# Mutating a nanobody against the TrfB transcriptional repressor domain

The target is a TrfB transcriptional repressor protein domain-containing protein from Pseudomonadota.

Target sequence: MRGKKRLTAQEFETIRPYLSRLKERNIHAIYQILVEGRKQTDVADELGVTTKAVSQMVGKAWQSHIERGERPEGWMSLSVTLPPDMAEIVKDMERKARENLTKGHS

Starting nanobody, numbered sequentially rather than by an antibody scheme: QVQLVESGGGLVQVGGSLRLSCVVSGSKFDEATVGWYRQAPGKRREMVADILSSGSAFYAGSVKGRFTISRDNAKKTSYLQMNNVKPEDTGVYYCRLFLDRAYWGQGTQVTVSS

A model of the two together, with the target as the first chain:
Amino acid sequence: MRGKKRLTAQEFETIRPYLSRLKERNIHAIYQILVEGRKQTDVADELGVTTKAVSQMVGKAWQSHIERGERPEGWMSLSVTLPPDMAEIVKDMERKARENLTKGHS
Amino acid sequence: QVQLVESGGGLVQVGGSLRLSCVVSGSKFDEATVGWYRQAPGKRREMVADILSSGSAFYAGSVKGRFTISRDNAKKTSYLQMNNVKPEDTGVYYCRLFLDRAYWGQGTQVTVSS
Repeated sequence: MRGKKRLTAQEFETIRPYLSRLKERNIHAIYQILVEGRKQTDVADELGVTTKAVSQMVGKAWQSHIERGERPEGWMSLSVTLPPDMAEIVKDMERKARENLTKGHS
Repeated sequence: QVQLVESGGGLVQVGGSLRLSCVVSGSKFDEATVGWYRQAPGKRREMVADILSSGSAFYAGSVKGRFTISRDNAKKTSYLQMNNVKPEDTGVYYCRLFLDRAYWGQGTQVTVSS
């Protein structure tokens, strides 16, 4: 995994409803990692779980941001019908574009 | 220089109520997450509640439904209303502010007596 995945507080609030199945302590842990930049190892120690468990939980939250995050200013939405291999390419393009936007946040 | 000053701690009977205050200076309070953490003797410091700049809040499971965190941006103050307190709520309560990094107050003692 390249680069540190971070969200603004507003971006976190946008995905929070999709995390509602998690216990609140886990949602808070995701907040501290993605928004406040806490180390996953420190959070894992605090929760009494493995770093892998934390990484998986954060990864699912990040995937939710990639799939369901707010439409960034100036971005367009398109509706397409494509063969499966080409659809996967388009999904990857959007994923990468959203990742680059998050890296650009201060 | 960021400074956090807690107040309102003291002795409270089981089932009683107490309100803690944290006055913040030297920071952009409106943009920060403000929280309350506590530490009992022999235990590590634990999150009690955090309130984001948006006003949405997190609570530890052990205090949810009994404690309420709030903020008054005009006074640069965070409050922790503690209701129906229990012996396990005894400890030093620290105000925490997060902007670029965490800032901590010196803490205020809360002691729950039977």

All structures and effects on binding are a prediction model's presumably reasonable estimates, and none has been measured.

## Step 1: Phe98→Glu

The starting nanobody is the first reference. Its Phe98, in CDR3, rests against target Glu36 and is replaced by glutamate.

The variant is a far poorer predicted binder and is dropped. It has no reliable placement on the target. The mutation removes a broad ring and puts a negative charge beside another, and both probably hurt.

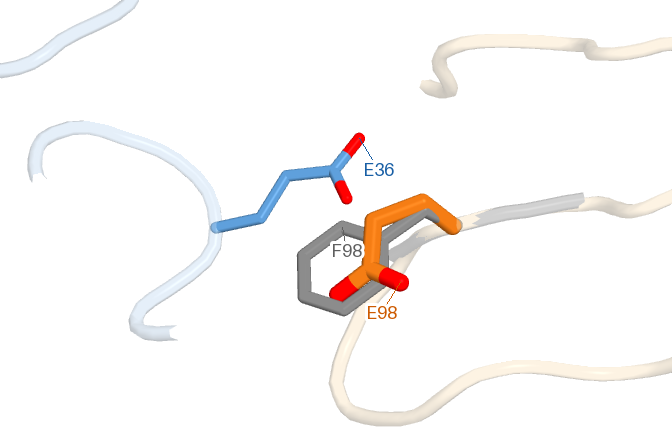
Phe98→Glu is overlaid on the reference pose near target Glu36, with the old side chain gray, the new one orange and the target residue blue. These views use one predicted model apiece and draw its polar contacts as dashes; the description keeps to bonds found in a majority of the models.

## Step 2: Ala57→Leu

Ala57, in the binder's CDR2, hydrogen-bonds to target Arg16 through its backbone. Leucine gives it a larger hydrophobic side chain.

The result is a better predicted binder and becomes the reference. Leu57 keeps the backbone bond and adds no contact, so the contacts do not explain the gain. An effect on the loop's own conformation is possible.

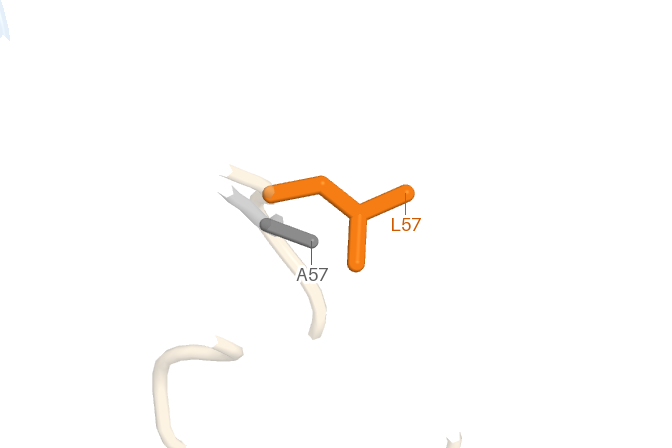
Ala57→Leu is shown with no target residue close enough to draw.

## Step 3: Phe58→Ser

The ring of Phe58, in CDR2, lies among target Phe12, Arg16, Ile27, His28 and Tyr31, all in helices. Serine substitutes a small polar group.

This makes a much poorer predicted binder, and Phe58 stays. No dependable binding position emerges, probably because serine cannot fill the largely nonpolar space that the ring occupies.

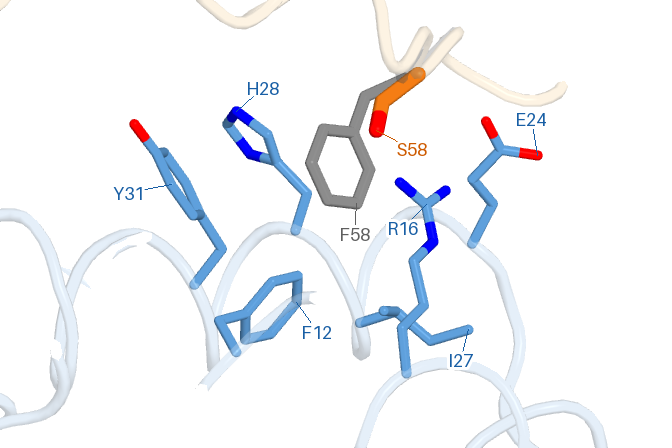
Phe58→Ser is overlaid on the reference pose among target Phe12, Arg16, Glu24, Ile27, His28 and Tyr31.

## Step 4: Phe58→Tyr

Tyrosine adds a hydroxyl to the same binder ring, whose contacts run from target Phe12 and Arg16 to Ile27, His28 and Tyr31.

Small as the change is, it yields a far poorer predicted binder and is not kept. Tyr58 touches target Glu24, Ile27 and His28 but leaves Phe12, Arg16 and Tyr31. The flanking backbone hydrogen bonds also disappear, from binder Leu57 to target Arg16 and from binder Tyr59 to target Glu24. The site seems unable to accept the hydroxyl without displacing the ring and its neighbours.

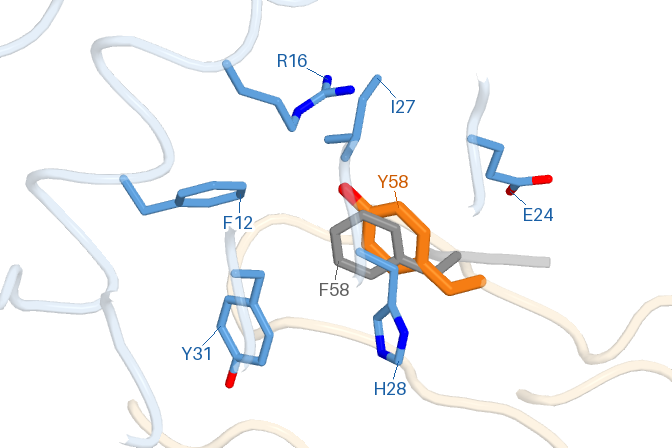
Phe58→Tyr appears with target Phe12, Arg16, Glu24, Ile27, His28 and Tyr31.

## Step 5: Leu52→Tyr

Leu52, in CDR2, leans on target Tyr31. Here it becomes a longer, aromatic tyrosine.

The mutant is a poorer predicted binder, so the reference stands. Tyr52 hydrogen-bonds to target His28 and lies against His28, Tyr31 and Glu36. The nanobody shifts, letting its Ser54 hydrogen-bond to target Tyr31 and its Ser56 touch that ring.

In exchange, binder Thr33 and Tyr37 lose their hydrogen bonds to target Tyr31 and Gln32, respectively, and binder Met47 parts from target His28. The new contacts apparently do not repay the loss of the old ones.

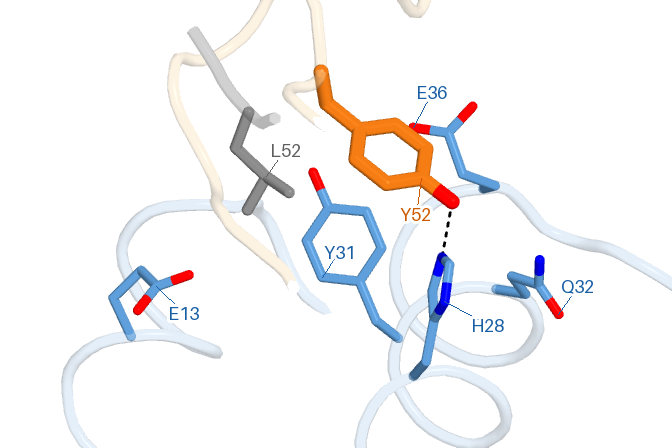
Leu52→Tyr is drawn with target Glu13, His28, Tyr31, Gln32 and Glu36.

## Step 6: Phe58→Asn

Asparagine puts a short amide where binder Phe58 meets target Phe12, Ile27 and their neighbours.

A far poorer predicted binder results, and it is set aside. Its position on the target is uncertain. Together with serine and tyrosine, this suggests that the site needs both the bulk of a ring and a nonpolar edge.

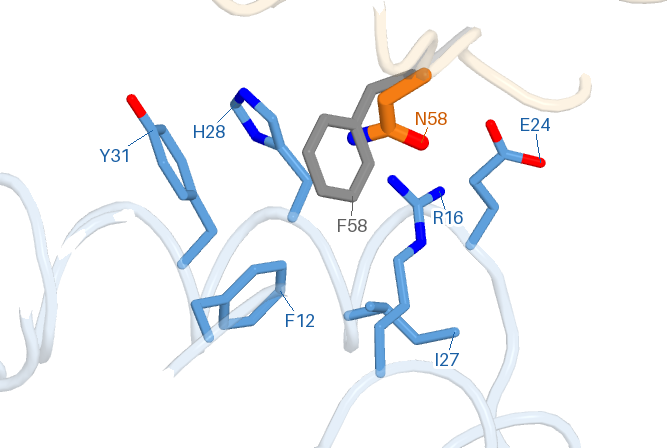
Phe58→Asn is superimposed on the reference pose with target Phe12, Arg16, Glu24, Ile27, His28 and Tyr31.

## Step 7: Leu52→Lys

Binder Leu52, in contact with target Tyr31, is exchanged for a flexible, positively charged lysine.

Compared with the reference, this is a much poorer predicted binder, and leucine remains. No convincing complex is modelled. Although target Glu13 is nearby, any attraction to it may be outweighed by the cost of partly burying a charge where leucine sits.

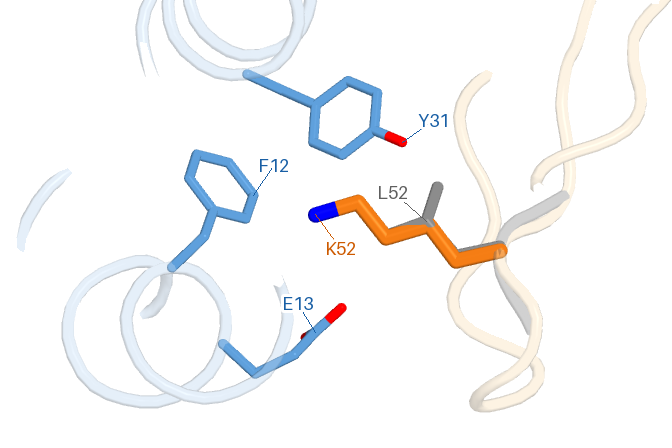
Leu52→Lys is overlaid on the reference pose beside target Phe12, Glu13 and Tyr31.

## Step 8: Phe98→Leu

Leucine replaces the binder's Phe98 against target Glu36, keeping the position hydrophobic but removing its ring.

The variant is discarded as a far poorer predicted binder. It cannot be placed with confidence. Since no charge is introduced here, the size or flat face of the ring probably matters in itself.

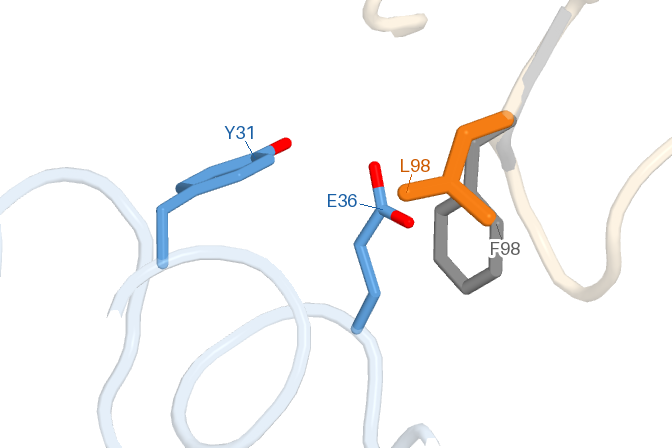
Phe98→Leu is superimposed on the reference pose near target Tyr31 and Glu36.

## Step 9: Thr33→Phe

Thr33, in CDR1, both touches target Tyr31 and hydrogen-bonds to it. Phenylalanine is much larger and has no hydroxyl.

With this mutation the nanobody is a far poorer predicted binder, so Thr33 is retained. The modelled arrangement is too uncertain to assign contacts. A lost hydrogen bond and crowding are both plausible causes, and this step cannot separate them.

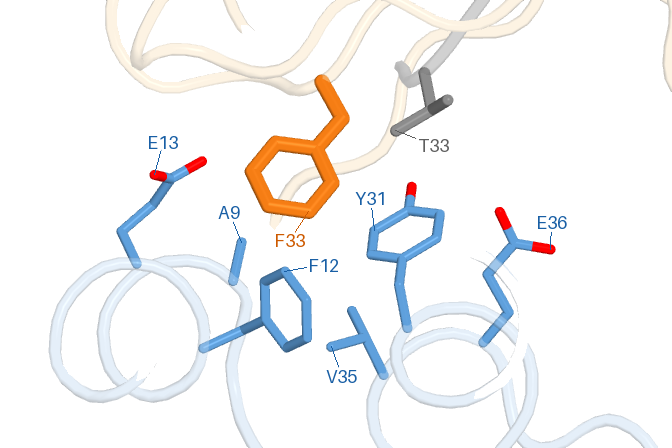
Thr33→Phe is shown with target Ala9, Phe12, Glu13, Tyr31, Val35 and Glu36.

## Step 10: Leu57→Phe

Binder Leu57, whose backbone hydrogen-bonds to target Arg16, becomes phenylalanine.

The variant is about as good a predicted binder as the reference, which keeps Leu57. Phe57 makes the same backbone bond. Neither side chain is pressed against the target, which may be why one large hydrophobic residue can stand in for the other.

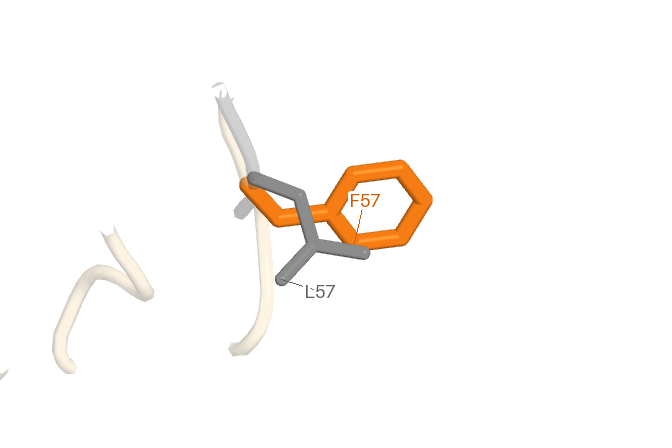
Leu57→Phe is shown without target residues, as none lies close enough.

## Step 11: Leu52→Phe

Phenylalanine offers target Tyr31 a nonpolar ring in place of the branched side chain of binder Leu52.

It gives a much poorer predicted binder and is not carried forward. No trustworthy binding geometry is found. Tyrosine, lysine and phenylalanine all reach farther than leucine, so limited room is a likely common cause. Tyrosine may suffer least because it can hydrogen-bond in a shifted pose.

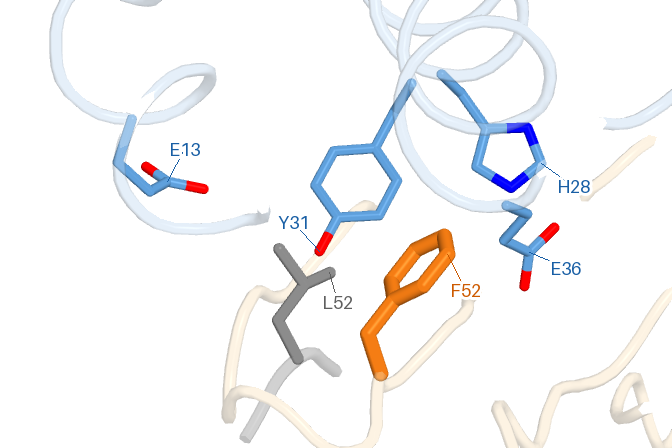
Leu52→Phe appears beside target Glu13, His28, Tyr31 and Glu36.

## Step 12: Phe98→Tyr

The ring of binder Phe98, lying against target Glu36, gains a hydroxyl.

This is a roughly equivalent predicted binder, and the reference is unchanged. Tyr98 preserves the packing and adds a hydrogen bond to the backbone of target Glu36. The ring appears to be what counts. The extra bond may do little more than replace one that the hydroxyl would make with water.

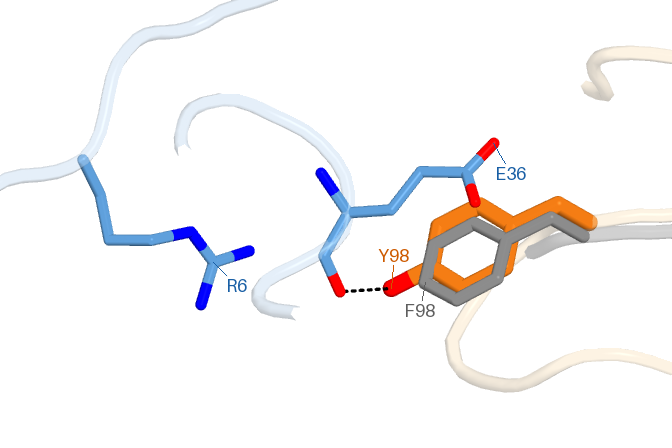
Phe98→Tyr is drawn with target Arg6 and Glu36.

## Step 13: Phe98→Gln

Glutamine presents a neutral amide to target Glu36, where binder Phe98 presents a ring.

The outcome is a far poorer predicted binder, and Phe98 stays. The variant has no well-defined position on the target. Glutamine resembles glutamate without the charge, so repulsion is unlikely to be the whole explanation for step 1. What glutamate, leucine and glutamine all lack is an aromatic ring.

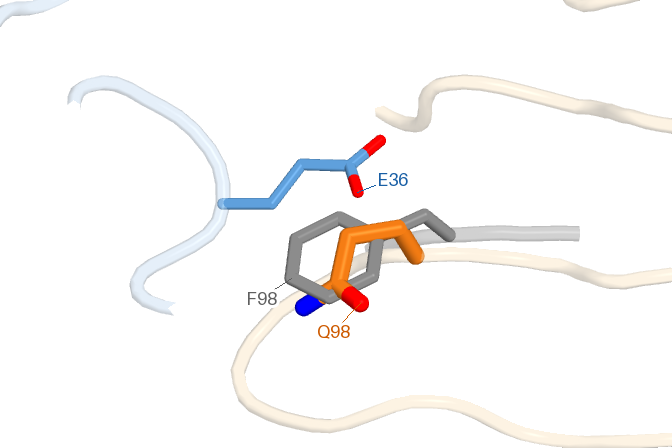
Phe98→Gln is shown next to target Glu36.

## Step 14: Ser56→Thr

Ser56, in CDR2, hydrogen-bonds to target Glu13 and Arg16. Threonine retains the hydroxyl and adds a methyl group.

The mutant is a better predicted binder and takes over as the reference, carrying Leu57 with it. Thr56 keeps both hydrogen bonds and also nestles against target Arg16, while binder Leu52 gains contact with target Phe12. Binder Leu57 loses its backbone bond to target Arg16, and binder Phe58 draws away from target Arg16 and Tyr31. The added packing, perhaps helped by threonine's more restricted conformation, seems to outweigh these losses.

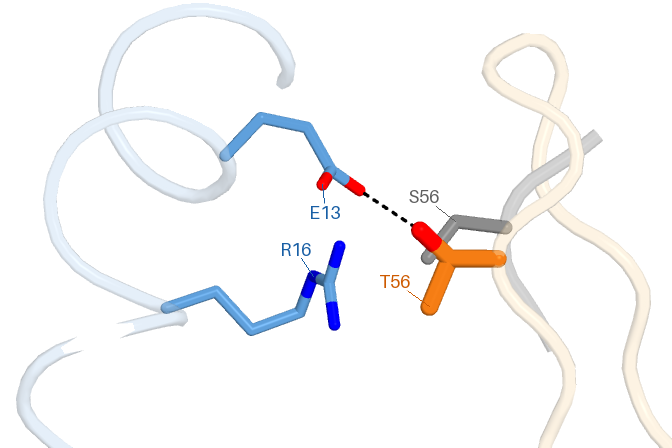
Ser56→Thr appears with target Glu13 and Arg16.

## Step 15: Ser54→Gly

In the new reference, Ser54 of CDR2 touches target Glu13 and hydrogen-bonds to it. Glycine removes the side chain.

This leaves a poorer predicted binder, so serine is kept. Gly54 bonds to target Glu13 through its backbone. Binder Leu52 now touches that glutamate, binder Phe58 regains target Tyr31, and binder Asp50 no longer sits close to the like charge of target Glu36. These changes look helpful, so the contacts explain the outcome poorly. The loss of serine's packing or a more flexible loop may be responsible.

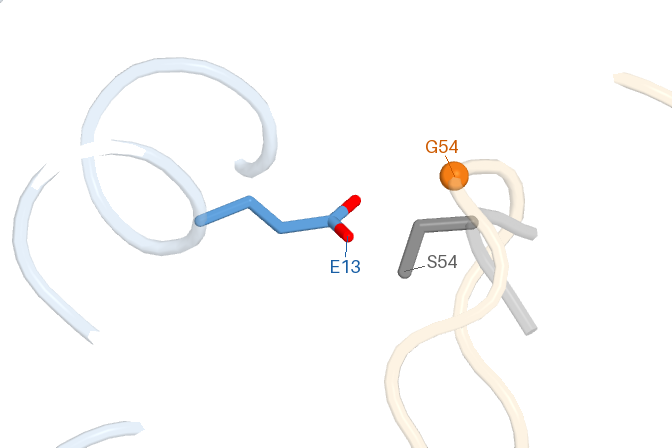
Ser54→Gly is drawn beside target Glu13.

## Step 16: Leu57→Thr

Binder Leu57 now only grazes target Glu24. Threonine is smaller, more polar and branched nearer the backbone.

The variant is a far poorer predicted binder, and the reference holds. Thr57 brushes target Glu24 just as lightly, and binder Phe58 gains a contact with that residue, neither of which accounts for the drop. Leucine outperforms alanine and threonine and is matched by phenylalanine, so a large hydrophobic side chain here may support the shape of CDR2.

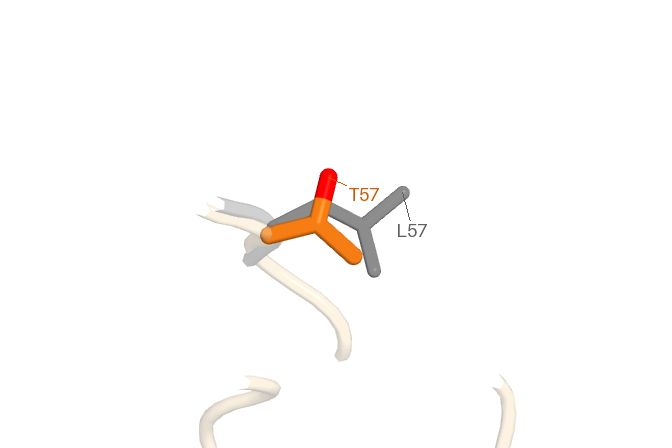
Leu57→Thr is shown with no target residue within drawing distance.

## The final design: Ser56→Thr/Ala57→Leu

The best design overall is the reference from step 14: QVQLVESGGGLVQVGGSLRLSCVVSGSKFDEATVGWYRQAPGKRREMVADILSSGTLFYAGSVKGRFTISRDNAKKTSYLQMNNVKPEDTGVYYCRLFLDRAYWGQGTQVTVSS

With its two CDR2 mutations, it is a far better predicted binder than the starting nanobody. Its interface is modelled with moderate confidence.

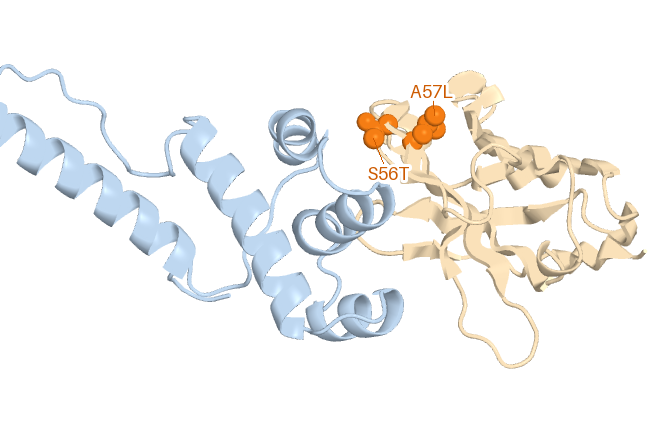
The whole final complex shows the target in pale blue and the binder in pale orange, with the side chains from Ser56→Thr/Ala57→Leu as orange spheres.

## What this target wants from a binder

The predictions favor a closely fitted nonpolar centre against the target's helices. Binder Phe58 meets target Phe12, Ile27 and His28, and neither a small polar residue nor tyrosine can replace it. Binder Leu52 meets target Phe12 and Tyr31 and is preferred to the longer aromatic or charged side chains tried. In CDR3, position 98 calls for a ring against target Glu36, either phenylalanine or tyrosine.

Around this centre, the predictions favor small hydroxyl-bearing residues on the binder: Thr33 for target Tyr31, Ser54 for target Glu13, and Thr56 for target Glu13 and Arg16. Binder position 57 does best with a large hydrophobic side chain, despite making little direct contact.

The modelled interface also includes salt bridges from binder Lys64 and Arg96 to target Glu24 and Glu36, respectively. Binder Tyr37, Asp50 and the backbone of Tyr59 hydrogen-bond to target Gln32, His28 and Glu24 in that order, and binder Met47 touches target His28. These positions are not mutated here, so their preferences remain unknown.

The changes to avoid in the binder, as far as the predictions go, are removing the ring at 58 or 98, adding bulk at 33 or 52, and placing glycine at 54 or threonine at 57. They favor modest additions at the edge of the interface that leave its central side chains in place.